# Reading a nanobody–profilin interface, one substitution at a time

This site on profilin, an actin-binding protein, poses a mixed chemical problem. Aromatic and aliphatic side chains on two helices and nearby loops lie beside the polar groups at the start of the chain. A binder has to cover the greasy surface while leaving polar atoms with hydrogen-bond partners.

The target sequence is: MSWDSYIDNLLAQAKDATGNCHADKACIIGLDGGAPWTSAGHACAVKLQPEECTKIANCFKNKDFTSFMSSGIHAEGEKYQFLREEDGKLVLGKKKDHGAITIQASKTALVIGHTKEGGQQGNTNKAVAVIAEYLESLGM

The starting nanobody is: EVQLVESGGGLVQPGRSLTLSCAASGFTSTDFVMGWYRQAPGKQRELVAAIGKGVIEYADSVKGRFTISRDNAKNSIYLQMNSLRPEDTALYYCAAFDGRILKAYWGQGTQVTVSS

Predicted starting complex, target first:
């Protein structure tokens, strides 16, 4: 799948200098309406439920993260506690014993990375940023 | 060696239609996101439409008028441009993006001119 190779690249970017993998799953959805760009069939796909896609996309499109703050960030049926938002483009969340979630917007897409339990979210954040900024440079 | 060759540009009157084609070689087209970009004189290159497995995105200015499509058997993408306006005048580029290495490939462009 054309977009699915970006999952592979993101996971490779999330490895640290010693080769430790910090992110285990990723996906890309569209900013308008949350339509999946990456396939749920990829082995390392974050598999968002349709209502989760729509909710995340609407929050970013409207730059209104109030529901994340009050009700958490829902991904794959799990509720992540909101940690912070930055410039309307980045959202971080964490769930005890379940890892962390990083969401970063480009012009037209949302790049989502999941930090595995025991992993460092900072490495995932860097990887997500590489992909989102690349898409931005392409006008996407 | 990746090559993208655009064709189908020309001079047309407002309200008419035109089809652009981009033939790709040096890769399997299903491995790449592909798209059409355009650049008007004095302006920055802008995304017109992008396609992966299915259609991904259209610029707001072309929604409802332009249709991107893909023929994997011919390693080609197309841009059907209907209801053309003078504002659509630009050099149209085909692009392909390899997500495995974050690399972009560009054609040389085909000119579309919409004027009376």
């Amino acid at each position: 799948m054309s977009w699915d190779s970006y999952i592979d690249n993101l996971l490779a970017q999330a490895k640290d200098a010693t080769g430790n993998c910090h992110a285990d799953k990723a996906c890309i959805i569209g900013l308008d309406g949350g339509a999946p760009w990456t396939s749920a069939g990829h082995a390392c796909a974050v598999k968002l439920q349709p209502e989760e896609c729509t909710k995340i996309a609407n929050c970013f499109k409207n730059k209104d993260f109030t529901s994340f703050m009050s009700s958490g960030i829902h991904a794959e049926g799990e509720k992540y506690q909101f940690l912070r938002e930055e410039d309307g483009k980045l959202v971080l969340g964490k769930k005890k014993d379940h890892g962390a979630i990083t969401i970063q917007a480009s012009k037209t897409a949302l790049v989502i990375g999941h930090t595995k339990e025991g992993g460092q979210q900072g490495n995932t954040n860097k990887a997500v940023a590489v992909i989102a900024e690349y898409l931005e440079s392409l006008g996407m | 060696e990746v090559q993208l060759v655009e064709s189908g540009g020309g001079l047309v009157q407002p309200g008419r239609s035109l089809t652009l084609s981009c033939a790709a070689s040096g890769f399997t087209s299903t491995d790449f996101v592909m798209g059409w970009y355009r650049q008007a004189p004095g302006k920055q290159r802008e995304l017109v439409a992008a396609i992966g497995k299915g259609v991904i995105e259209y610029a707001d200015s072309v929604k409802g008028r332009f249709t991107i499509s893909r023929d994997n058997a011919k390693n080609s993408i197309y841009l059907q441009m209907n209801s053309l306006r003078p504002e659509d005048t630009a050099l149209y580029y085909c692009a392909a993006f390899d997500g495995r290495i974050l690399k972009a490939y560009w054609g040389q462009g085909t000119q579309v001119t919409v004027s009376s």

All structures and binding effects here are computed predictions rather than laboratory measurements. Numbering runs sequentially along each chain, with no antibody scheme, and residues belong to the nanobody unless marked as the target's or profilin's.

At the start, all three binding loops reach the target. CDR1 meets profilin's S2 and W3, and CDR2 touches its M1 and T108. CDR3 lies across the helices, while framework residue Y37 holds target L138. Each mutant is made from the running best, initially this design.

## Mutant 1: F32Y

For the binder carrying F32Y, predicted association with the target is on par with the running best. This CDR1 position makes a backbone hydrogen bond to target S2 with either ring, so the added hydroxyl seems to offer little. V55 gains a contact with target W3, but F32 stays.

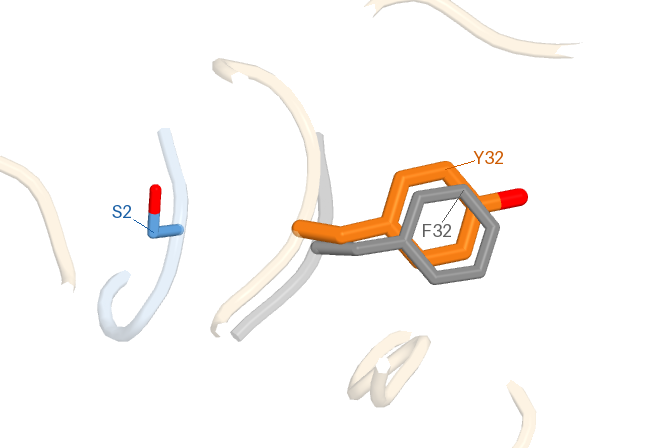
F32Y beside target S2, with the old side chain in gray, the new one in orange and the target in blue. These views use one predicted model apiece and draw its polar contacts as dashes; the text counts only contacts that most of the models share.

## Mutant 2: F97I

F97I is predicted to underperform the running best. In CDR3, F97 rests against profilin's hydrophobic L138 and M140. Isoleucine keeps both and adds target Y134, while L47 reaches target M140 and K103 gains a backbone hydrogen bond to target Y134. These extra contacts don't explain the decline, though a side chain branched near the backbone may fit less well.

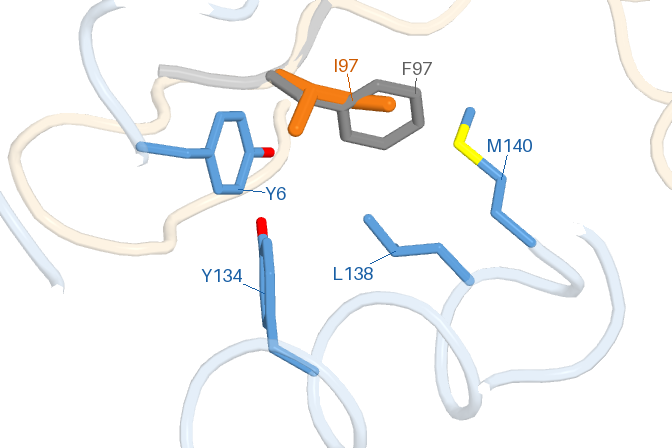
F97I with target Y6, Y134, L138 and M140.

## Mutant 3: F97Y

For the F97Y variant, we'd expect weaker binding than the running best's. Tyrosine meets the same target residues, L138 and M140. The likely cost is its hydroxyl, which may shed water near this greasy patch without finding a new partner.

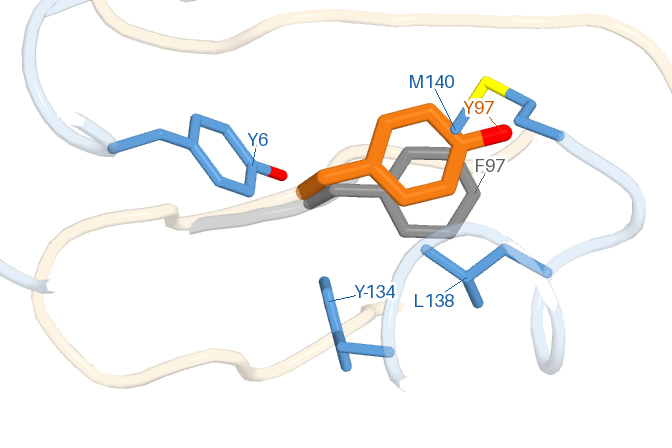
F97Y with target Y6, Y134, L138 and M140.

## Mutant 4: G99V

Benchmarked against the running best, G99V ranks far lower for predicted binding. G99 in CDR3 only grazes profilin's S5, Y6 and N9, whereas valine presses on the first two. K103 gains a backbone hydrogen bond to target Y134, but T30 and F32 both lose theirs to target S2. Bulk here plausibly shifts the nanobody enough to unseat CDR1.

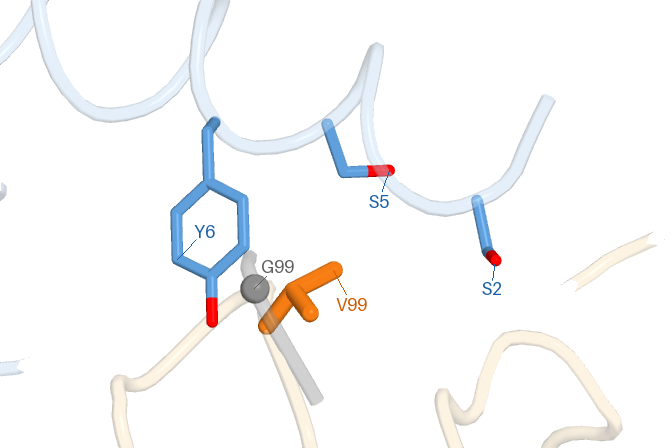
G99V with target S2, S5 and Y6.

## Mutant 5: K53H

With K53H, modelled association is favored over the running best. Lysine at this CDR2 position lies against target M1. Histidine keeps that contact and adds a backbone hydrogen bond to target S2, which may help secure profilin's N-terminus. K53H is carried forward.

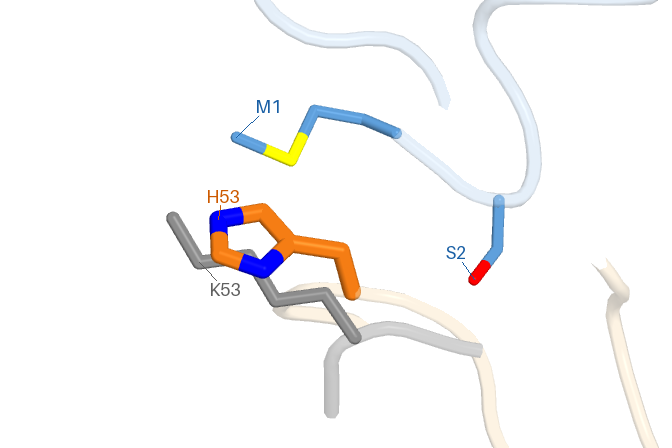
K53H beside target M1 and S2.

## Mutant 6: E57L

E57L outperforms the running best in the predictions. E57 in CDR2, initially against target T108, now touches and hydrogen-bonds to target W37. Leucine gives up the bond but packs against both W37 and M140 of profilin. A nonpolar side chain probably suits these neighbors better than a carboxylate, which is costly to bury. E57L joins the running best.

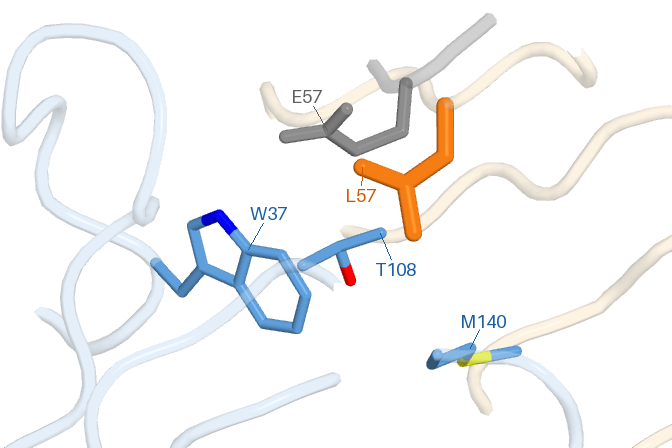
E57L with target W37, T108 and M140.

## Mutant 7: F97G

We'd expect F97G to bind more weakly than the running best. Without the ring, packing against target L138 and M140 disappears, and glycine merely brushes target Y6 and Y134. L57 also loses target M140. A new backbone hydrogen bond from K103 to target Y134 apparently cannot make up for the uncovered patch.

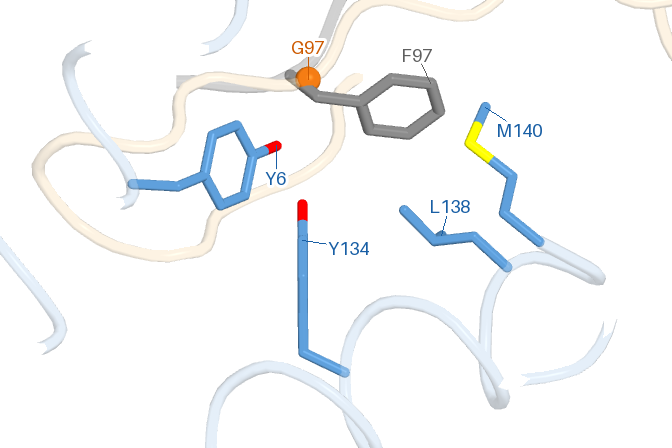
F97G with target Y6, Y134, L138 and M140.

## Mutant 8: H53G

Set against the running best, H53G ranks higher for predicted binding. Histidine's contact with target M1 and its bond to target S2 go, leaving glycine only skimming profilin's S2, W3 and W37. Next door, however, G52 gains a backbone hydrogen bond to target W3.

Glycine's flexibility may let the loop settle into a better position. Together with K53H, this suggests that backbone bonding matters more here than side-chain packing. G53 is carried forward alongside L57.

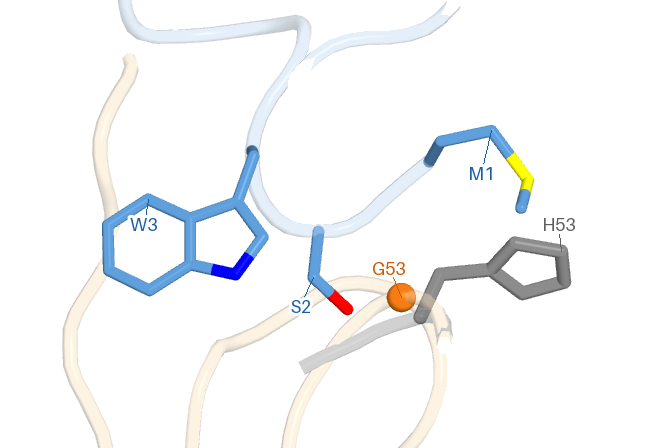
H53G beside target M1, S2 and W3.

## Mutant 9: R100N

For the binder carrying R100N, computed association is level with the running best. Both residues make a backbone hydrogen bond from CDR3 to target N9, so arginine's length and charge appear dispensable. The running best keeps R100.

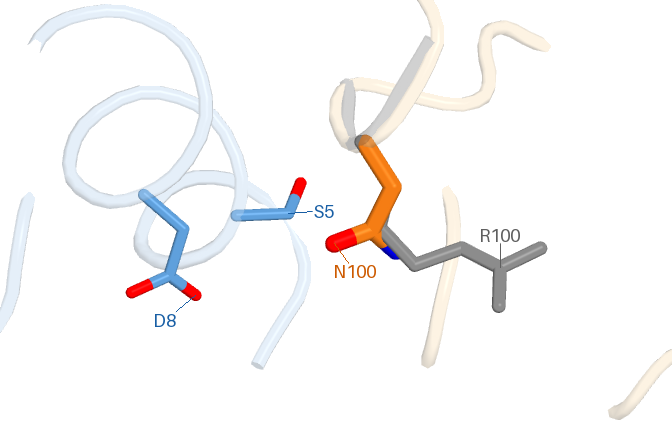
R100N near target S5 and D8.

## Mutant 10: L57K

L57K is predicted to fall short of the running best. Lysine still lies against target W37 but loses target M140. Both glutamate and lysine trail leucine here, which points to a preference for nonpolar surface over either charge.

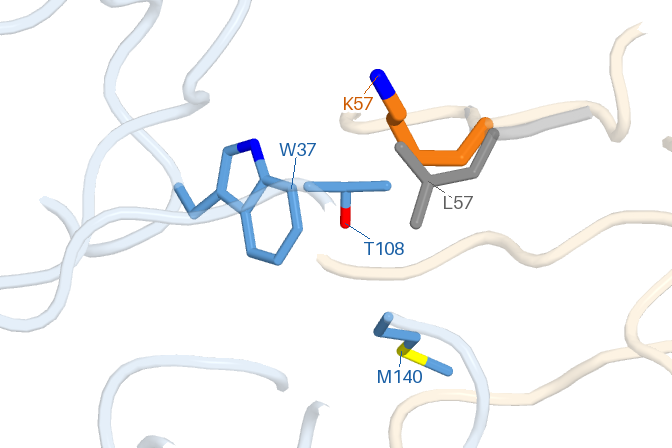
L57K with target W37, T108 and M140.

## Mutant 11: G99M

For G99M, we'd expect binding to be weaker than the running best's. Methionine packs against target S5 and Y6, which glycine hardly reaches, and the bonds from T30 and F32 to target S2 vanish again. A flexible side chain thus disturbs the same bonds as a branched one, suggesting that there is too little room.

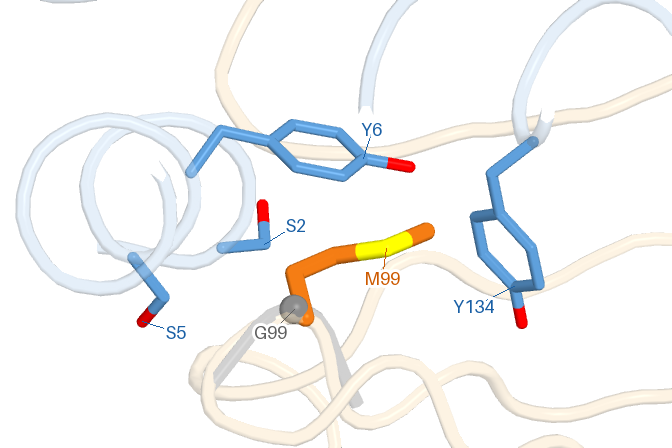
G99M with target S2, S5, Y6 and Y134.

## Mutant 12: F32L

Compared with the running best, F32L ranks about equally for predicted binding. Leucine scarcely meets target S2, and the backbone hydrogen bonds from positions 30 and 32 are lost. D31 may compensate, since it now packs against target M1 and hydrogen-bonds to target S2. F32 is retained.

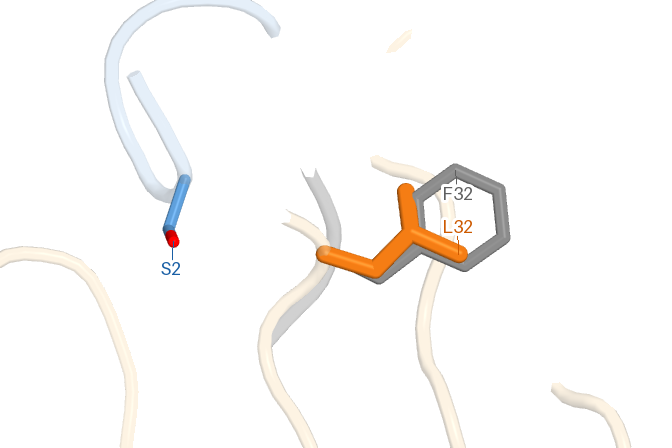
F32L beside target S2.

## Mutant 13: F97Y

With F97Y, this time alongside G53 and L57, modelled association is disfavored relative to the running best. Contacts with target L138 and M140 again persist. The same outcome in both backgrounds supports the idea that the hydroxyl is unwelcome.

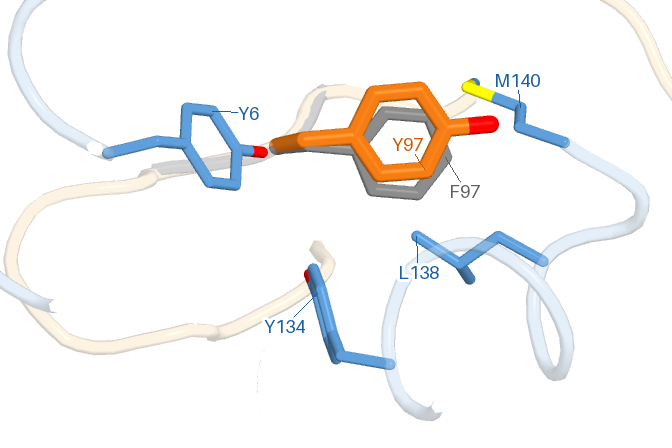
F97Y among target Y6, Y134, L138 and M140.

## Mutant 14: L57I

L57I matches the running best in the predictions. Isoleucine spans target W37 and M140 as leucine does, so hydrophobic character seems to count for more here than the position of the branch. L57 stays.

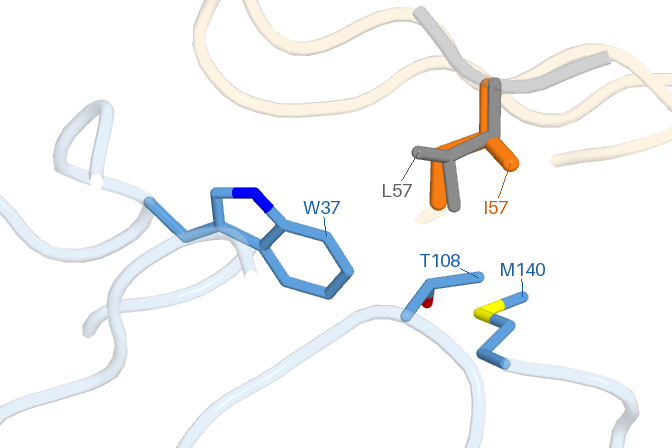
L57I with target W37, T108 and M140.

## Mutant 15: T30S

We'd expect T30S to bind about as well as the running best. Serine preserves the backbone hydrogen bond from CDR1 to target S2, suggesting that threonine's methyl group adds little. T30 remains.

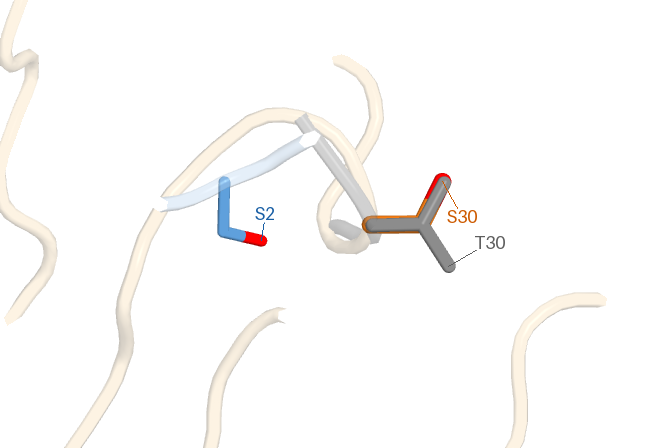
T30S beside target S2.

## Mutant 16: F97L

Benchmarked against the running best, F97L ranks about the same for computed binding. Leucine covers target L138 and M140 as phenylalanine does, so an aromatic ring appears optional. Both are nonpolar and, unlike isoleucine, unbranched at the first side-chain carbon, which may account for their similar fit. F97 is kept.

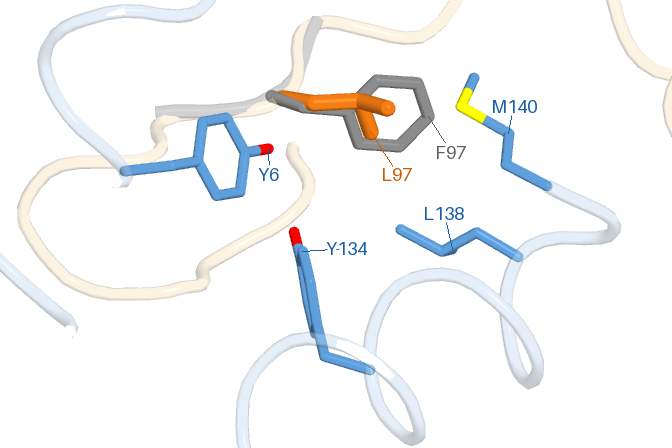
F97L with target Y6, Y134, L138 and M140.

## Mutant 17: D31E

For the binder carrying D31E, predicted association is on par with the running best. D31 in CDR1 makes only glancing contact with target M1 and S2, and glutamate just brushes the latter. Lengthening this peripheral acid seems to change little, and D31 stays.

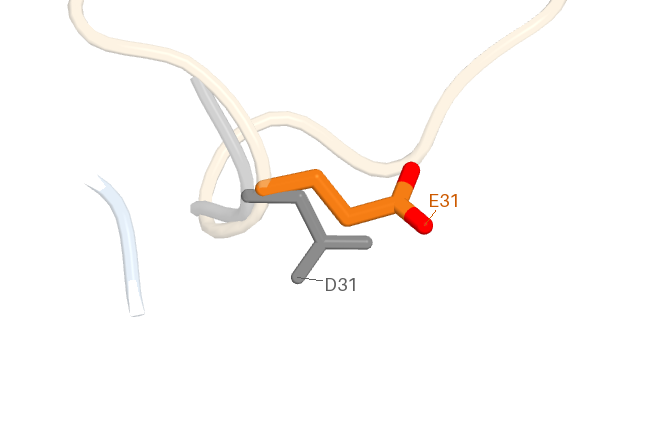
D31E, with no target residue close enough to be drawn.

## The overall best design

The best design differs from the start by K53G, reached by way of histidine, and E57L. It ranks far above the starting nanobody for predicted binding, and its interface is modelled with confidence.

Its sequence is: EVQLVESGGGLVQPGRSLTLSCAASGFTSTDFVMGWYRQAPGKQRELVAAIGGGVILYADSVKGRFTISRDNAKNSIYLQMNSLRPEDTALYYCAAFDGRILKAYWGQGTQVTVSS

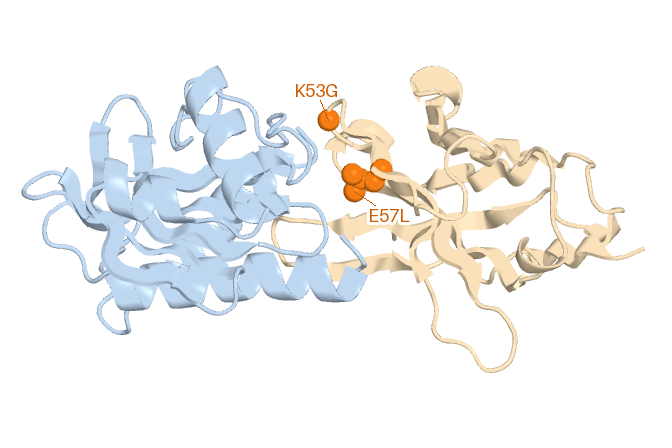
The final complex, with profilin in pale blue, the nanobody in pale orange and the changes K53G and E57L as orange spheres.

## What profilin wants from a binder

The predictions favor nonpolar cover over profilin's W37, L138 and M140. That means leucine or isoleucine at position 57 and phenylalanine or leucine at 97. Around them, V55 meets target W37, Y37 holds target L138, V33 lies against target S2 and W3, and L102 spans target Y6, N9, I131 and Y134. These supporting positions are never varied, so their preferences remain untested.

Near profilin's N-terminus, the predictions favor backbone hydrogen bonds: T30 and F32 to target S2, G52 to target W3, and R100 to target N9. Positions 30, 31, 32 and 100 tolerate the substitutions tried, while glycine does best at 53 and 99.

They disfavor charge at 57, added bulk at 99, and tyrosine, isoleucine or glycine at 97. Extra contacts alone are a poor guide at this site, so check what each substitution does to the neighboring loops as well.